The target is large ribosomal subunit protein bL21 from Campylobacterales.

Target sequence: MYAIVKNGGKQYRVNEGDTLFLDKIADVESGNEIELDTMAISKDGELTLGSGSVKAEVIEEGRAKKVIIYKKRRRKDSKLKKGFRRTYTKVKITAISA

Starting nanobody, numbered sequentially along the chain: QVQLQESGGGLVQAGGSLRLSCAASGSIDDDHDMGWYRQAPGKEREFVAAILGEDMTVYADSVKGRFTISRDNAKNTVYLQMNSLKPEDTAVYYCAVVSRGYPARYYWGQGTQVTVSS

This is the structural model for those sequences.
């Protein structure tokens, strides 16, 4: 059984027990149980769209390590790469139900 | 209201290909997902493929690797490229638009017949 969930305009395929790094979710704390916005559930080879329930436990919130995206570039674009950080909410999927 | 128009069905020999199109019009927004279902004679309607959100594609196991769903965002149109067709793929293919919510709402087209011979 897996689910498709939506957070921050992004979609994730998840199984029970998976750990995910989602875009920051407001007003949550470590240990909270939350329900993710569920797009679809697959059970026994059958997919149900538009409904379902996915629960997750918030593990932590934070910012990812600074990531410097650098490409050796031909002359006209060579100055583009710089560091950035993403803000995330790490969760563990605790239950998936149709 | 959402209105759906399927096209592209027909008769094809096993191993062949067809491309289905579904144009959607009416009140469609970013919360609607589009996909394809099919119903063979004497069987229940079954899921085939869908595009969820921006670009997540999902396929039934029976068609994975053979069918490809795609979308033209500018025209609210989805396509189903069906390759390596088998007689078991014979069905009426329905375009669906699904509004996520409680309860979820499905909007259906009239269907297009796909027949795979021999």
């Amino acid at each position: 059984m897996y689910a498709i969930v939506k957070n921050g305009g992004k979609q994730y395929r998840v199984n029970e027990g998976d750990t995910l790094f989602l875009d920051k979710i407001a007003d949550v704390e470590s240990g909270n149980e939350i329900e993710l916005d569920t797009m679809a559930i697959s059970k026994d080879g059958e997919l149900t769209l538009g409904s379902g329930s996915v629960k997750a436990e918030v593990i932590e919130e934070g910012r990812a390590k600074k990531v410097i995206i650098y490409k050796k570039r031909r002359r006209k674009d060579s100055k583009l790469k710089k560091g950035f950080r993403r803000t995330y909410t790490k969760v563990k999927i605790t239950a998936i139900s149709a | 209201q959402v209105q759906l128009q399927e096209s592209g069905g027909g008769l094809v020999q096993a191993g062949g290909s067809l491309r289905l199109s579904c144009a959607a019009s009416g009140s469609i927004d970013d919360d609607h997902d589009m996909g394809w279902y099919r119903q063979a004679p004497g069987k229940e309607r079954e899921f085939v493929a869908a595009i969820l959100g921006e670009d997540m594609t999902v396929y039934a196991d029976s068609v994975k690797g053979r069918f490809t769903i795609s979308r033209d965002n500018a025209k609210n149109t989805v396509y189903l490229q069906m390759n390596s067709l088998k007689p078991e793929d014979t069905a009426v293919y329905y375009c669906a638009v699904v509004s996520r919510g409680y309860p979820a709402r499905y909007y259906w087209g009239q269907g297009t017949q796909v027949t795979v011979s021999s």

All structures and binding effects here are computed, not measured, and may be mistaken.

## Variant 1

The starting nanobody, our reference, has no reliable pose on the target, so its contacts are unknown. What happens on changing its methionine 56 to threonine in CDR2 and arginine 100 to histidine in CDR3?

Predicted binding is weaker. The variant also lacks a reliable pose, so no contact explains the loss.

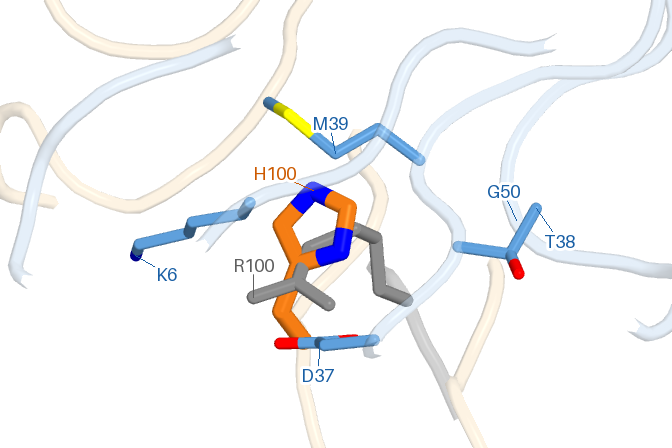
Arginine 100 to histidine, with the old side chain gray, the new one orange, and target residues, including Lys6, Asp37 and Met39, blue. Throughout, dashed lines are the polar contacts of just the one model drawn; the text goes by what most predictions agree on, which may be fewer bonds.

## Variant 2

How does the nanobody fare with glycine 53 to serine and valine 58 to leucine, both in CDR2?

These slightly larger residues give weaker predicted binding. The pose stays uncertain, and the reference is kept.

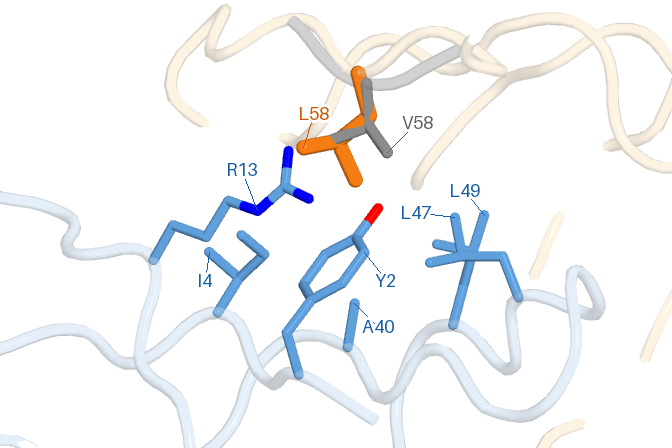
Valine 58 to leucine, with target Tyr2, Ile4 and Leu47.

## Variant 3

What follows from glycine 53 to lysine and threonine 57 to serine in CDR2, plus alanine 104 to isoleucine in CDR3?

Binding is predicted to be weaker. Without a dependable pose, the effects of added charge and bulk cannot be traced.

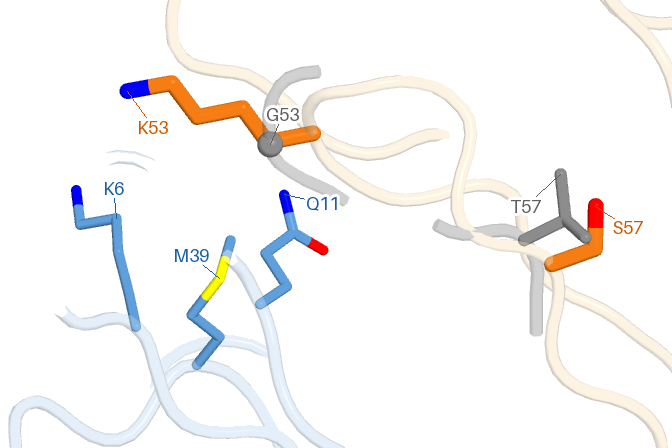
Glycine 53 to lysine and threonine 57 to serine, with target Lys6, Gln11 and Met39.

## Variant 4

Leucine 52 to isoleucine and glutamate 54 to aspartate in CDR2, with arginine 100 to lysine in CDR3, all preserve chemical character. What is their effect?

Predicted binding is about the same, and no clear pose emerges. The reference stands.

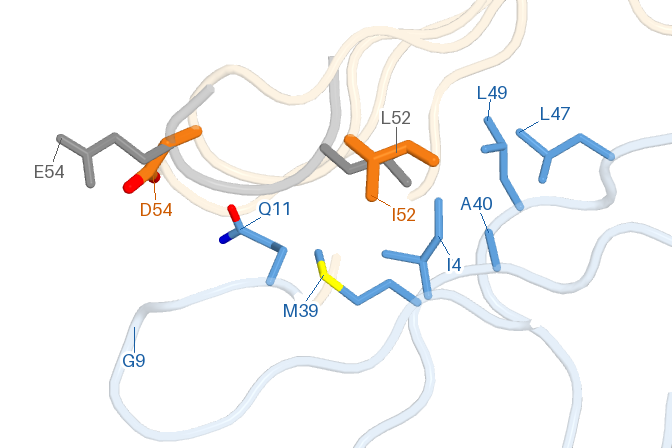
Leucine 52 to isoleucine and glutamate 54 to aspartate, with target Ile4, Gln11 and Met39.

## Variant 5

What about glycine 53 to asparagine and methionine 56 to leucine in CDR2, with tyrosine 106 to proline in CDR3?

The prediction is weaker binding. Losing glycine and gaining proline both restrict the backbone, but the unresolved pose leaves the cause open.

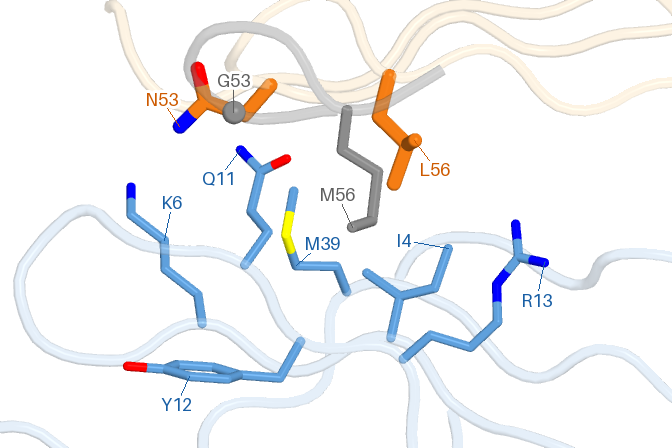
Methionine 56 to leucine and glycine 53 to asparagine, with target Ile4, Gln11 and Met39.

## Variant 6

Threonine 57 to tryptophan and valine 58 to tyrosine in CDR2, with glycine 101 to histidine in CDR3, each introduce a ring. How does the variant compare?

Its predicted binding is weaker, with no trustworthy pose. Aromatic bulk at these positions does not establish an interface.

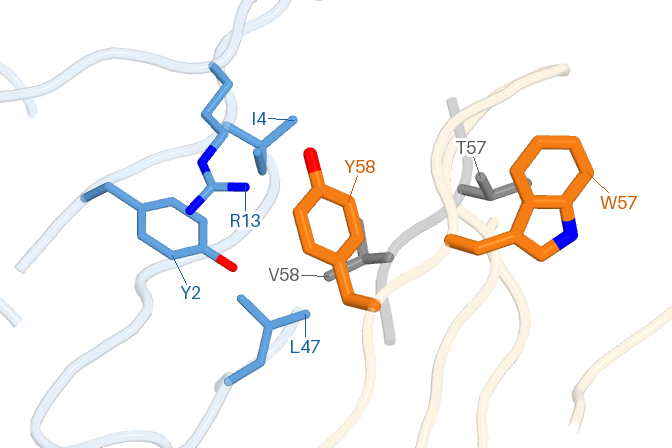
Valine 58 to tyrosine and threonine 57 to tryptophan, with target Tyr2, Ile4 and Arg13.

## Variant 7

Aspartate 30 to arginine reverses a charge in CDR1. What does it do alongside valine 98 to leucine and glycine 101 to serine in CDR3?

Predicted binding hardly changes. The pose remains unsettled, and nothing is carried forward.

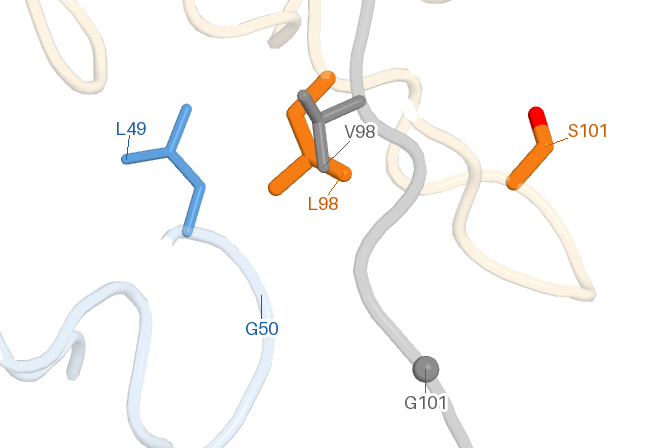
Valine 98 to leucine and glycine 101 to serine, with target Leu49 and Gly50.

## Variant 8

What comes of aspartate 30 to tyrosine in CDR1, with alanine 50 to serine and methionine 56 to tyrosine in CDR2?

The variant is roughly level with the reference in predicted binding. It offers no reliable contacts to interpret.

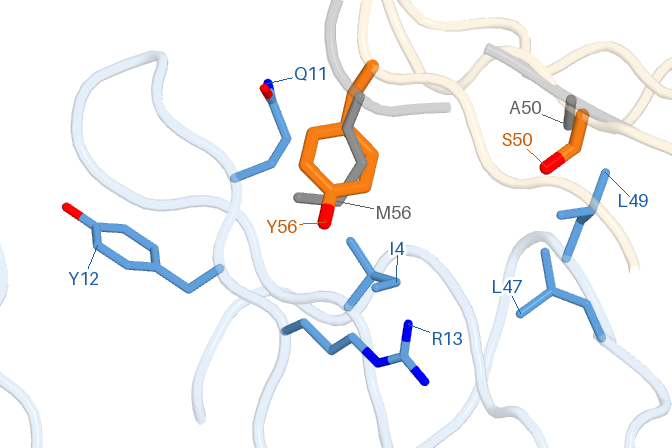
Methionine 56 to tyrosine and alanine 50 to serine, with target Ile4, Gln11 and Leu47.

## Variant 9

How does CDR3 respond to valine 98 to tryptophan with glycine 101 to serine?

Predicted binding becomes weaker. Ser101 was also in variant 7, which held level, so the large tryptophan is a suspect, though no firm pose supports that inference.

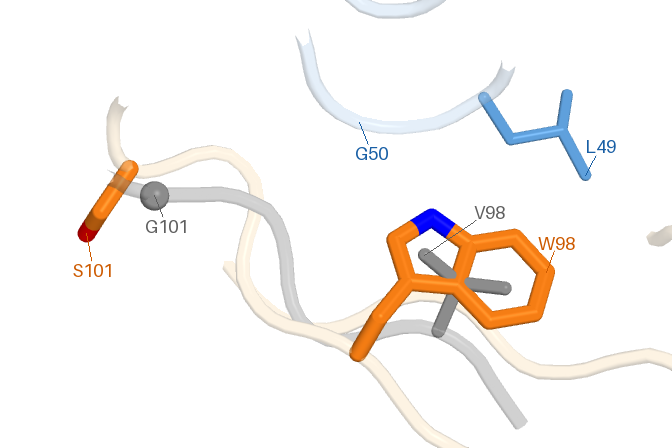
Valine 98 to tryptophan and glycine 101 to serine, with target Leu49 and Gly50.

## Variant 10

What results from aspartate 30 to glutamate in CDR1 and arginine 100 to isoleucine in CDR3?

Weaker binding is predicted, again without a pose that could explain it. The starting nanobody remains the reference.

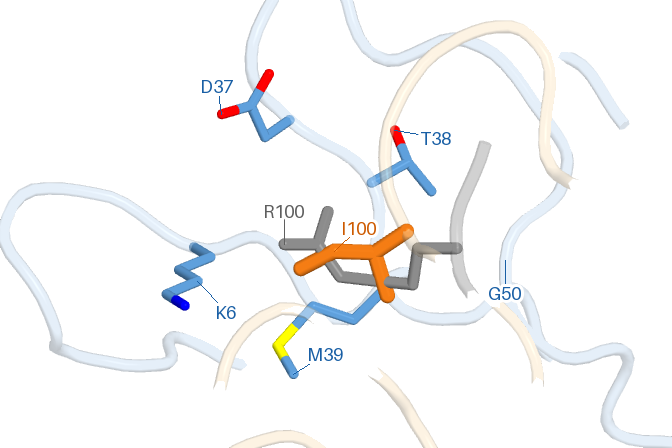
Arginine 100 to isoleucine, with target Lys6, Asp37 and Met39.

## Variant 11

Neither residue has known contacts in the reference, so what might methionine 56 to phenylalanine in CDR2 and tyrosine 106 to valine in CDR3 do?

Predicted binding is stronger, and a defined pose appears. Phe56 rests against the target's Ile4 and Gln11, while Val106 grazes its Leu49. A nonpolar ring plausibly suits Ile4, but similar Tyr56 brought no gain in variant 8, with other partners, and Val106 may share the credit. This becomes the reference.

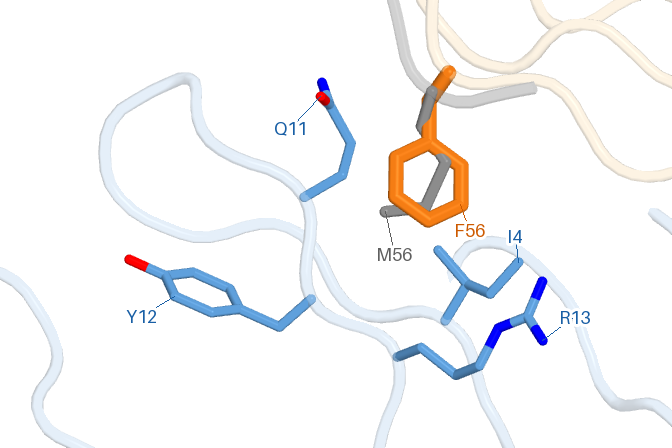
Methionine 56 to phenylalanine, with target Ile4, Gln11 and Arg13.

## Variant 12

The binder's Asp33 in CDR1 and Gly53 in CDR2 brush target Met39, and Val106 brushes target Leu49. What happens with aspartate 33 to tyrosine, glycine 53 to lysine and valine 106 to isoleucine?

Predicted binding is much weaker, and the pose is no longer reliable. The larger residues may crowd the interface. Every variant replacing Gly53 has lost ground, though none changes it alone. The reference is retained.

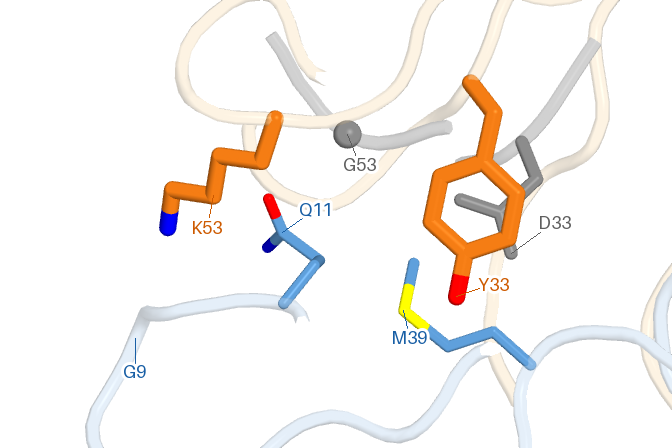
Aspartate 33 to tyrosine and glycine 53 to lysine, with target Gly9, Gln11 and Met39.

## Variant 13

Binder Asp33 lightly touches target Met39, Glu54 in CDR2 has no lasting contact, and Ala104 in CDR3 skims target Gly50. What is the effect of aspartate 33 to leucine, glutamate 54 to arginine and alanine 104 to phenylalanine?

Much stronger binding is predicted, and the pose shifts. Leu33 nestles against target Ile4, Met39 and Leu49, and Phe104 lies across target Lys6, Asp37, Thr38 and Met39. Arg54 makes no stable contact.

Elsewhere, binder Asp31 gains a hydrogen bond to target Gln11, and framework Tyr37 meets target Leu49. Binder Leu52 trades target Ile4 and Met39 for Gln11, which Phe56 releases.

Replacing a charge with leucine beside hydrophobic residues, and covering more surface with a ring, probably both help, though neither is tested alone. All three substitutions enter the reference.

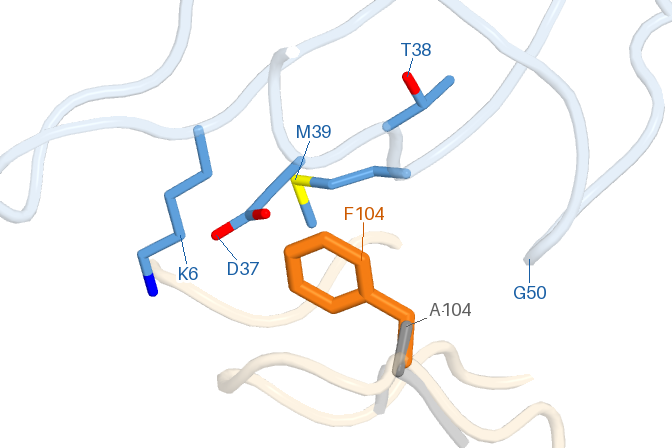
Alanine 104 to phenylalanine, with the old binder laid onto the new pose, and target Lys6, Asp37, Thr38 and Met39.

## Variant 14

In CDR3, Val98 packs against target Leu49. Arg100 forms a backbone hydrogen bond to target Lys6 while bringing their positive charges close. What do valine 98 to serine and arginine 100 to glycine do?

Together they make predicted binding weaker. Gly100 keeps the hydrogen bond without the like charge, but Ser98 only grazes Leu49, and binder Leu33 loses target Ile4. Poorer hydrophobic packing likely outweighs any relief of repulsion. Neither substitution is kept.

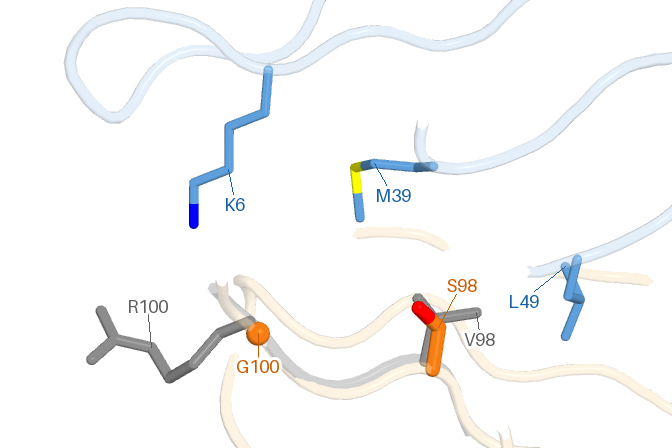
Arginine 100 to glycine and valine 98 to serine, with target Lys6, Met39 and Leu49.

## Variant 15

Beside Val98 and its contact with target Leu49, binder Ser99 just reaches target Met39. What if valine 98 to serine is paired with serine 99 to asparagine?

The pose moves, and predicted binding is much weaker. Ser98 still sits against Leu49, while Asn99 skims target Gly50. Binder Arg100 gains a salt bridge to target Asp37, and Leu52 returns to target Ile4 and Met39.

However, the hydrogen bonds to target Gln11 and Lys6 disappear, as does Leu33's contact with Ile4. The gains apparently cannot make up for these losses, and the reference is unchanged.

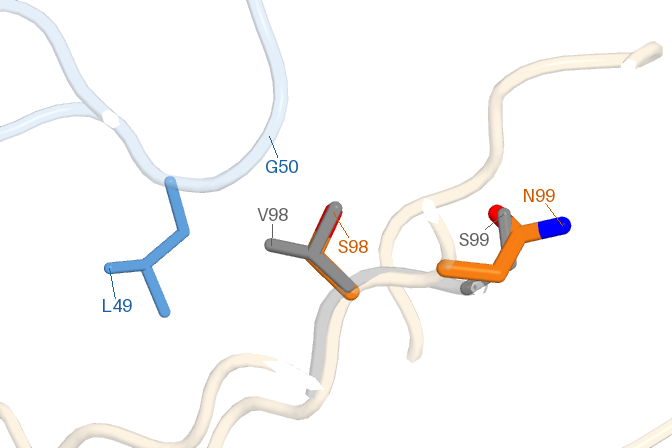
Valine 98 to serine and serine 99 to asparagine, with the old binder laid onto the new pose, and target Leu49 and Gly50.

## Variant 16

Met34 in CDR1 has no persistent target contact, and Arg100 holds its backbone hydrogen bond and like charge at target Lys6. How do methionine 34 to lysine and arginine 100 to glycine fare?

Predicted binding is stronger, and both are adopted. Gly100 preserves the hydrogen bond, Lys34 stays clear of the target, and binder Leu33 loses target Met39. Removing repulsion probably helps, this time with Val98 intact, unlike in variant 14. Lys34 could also contribute, though contacts do not show how.

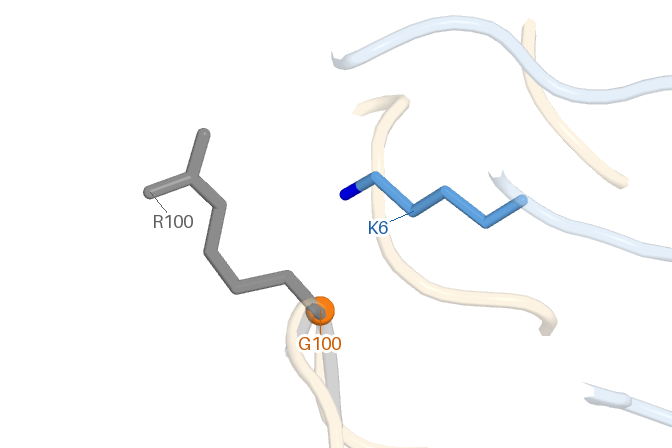
Arginine 100 to glycine, with target Lys6.

## The resulting design

Variant 16 is the best overall, with a confidently modelled interface and much stronger predicted binding than the start. It carries Leu33, Lys34, Arg54, Phe56, Gly100, Phe104 and Val106.

Its sequence: QVQLQESGGGLVQAGGSLRLSCAASGSIDDDHLKGWYRQAPGKEREFVAAILGRDFTVYADSVKGRFTISRDNAKNTVYLQMNSLKPEDTAVYYCAVVSGGYPFRVYWGQGTQVTVSS

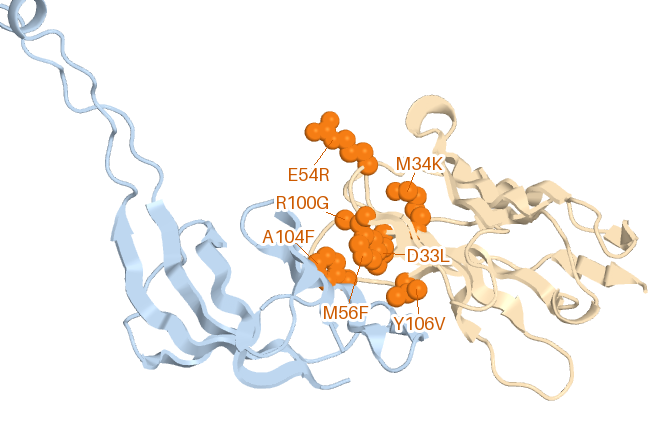
The whole final complex, with the target pale blue, the binder pale orange, and side chains that differ from the start as orange spheres.

## What the target wants

The predictions favor nonpolar cover over the target's strand residues Ile4, Met39 and Leu49. Binder Leu33 spans Ile4 and Leu49, with Val98, Val106 and Tyr37 also against Leu49. Aromatic rings extend this cover: binder Phe56 lies on target Tyr2, Ile4 and Arg13, and Phe104 on target Lys6 and Asp37 through Met39. Binder Tyr102 also meets Asp37, and framework Phe47 meets target Glu46 and Leu47.

Hydrogen bonds appear to steady the pose. Binder Asp31 bonds to target Gln11, where Leu52 also packs, and Tyr37 bonds to the backbone of target Leu47. Backbone hydrogen bonds link binder Phe47 to target Glu46 and Gly100 to target Lys6, so position 100 needs no side chain for that role.

With substitutions always tested in groups, the predictions tentatively argue against serine at binder position 98, replacing Gly53, and positive charge beside target Lys6. Binder Glu46 remains close to target Glu46, a possible repulsion that no variant tests.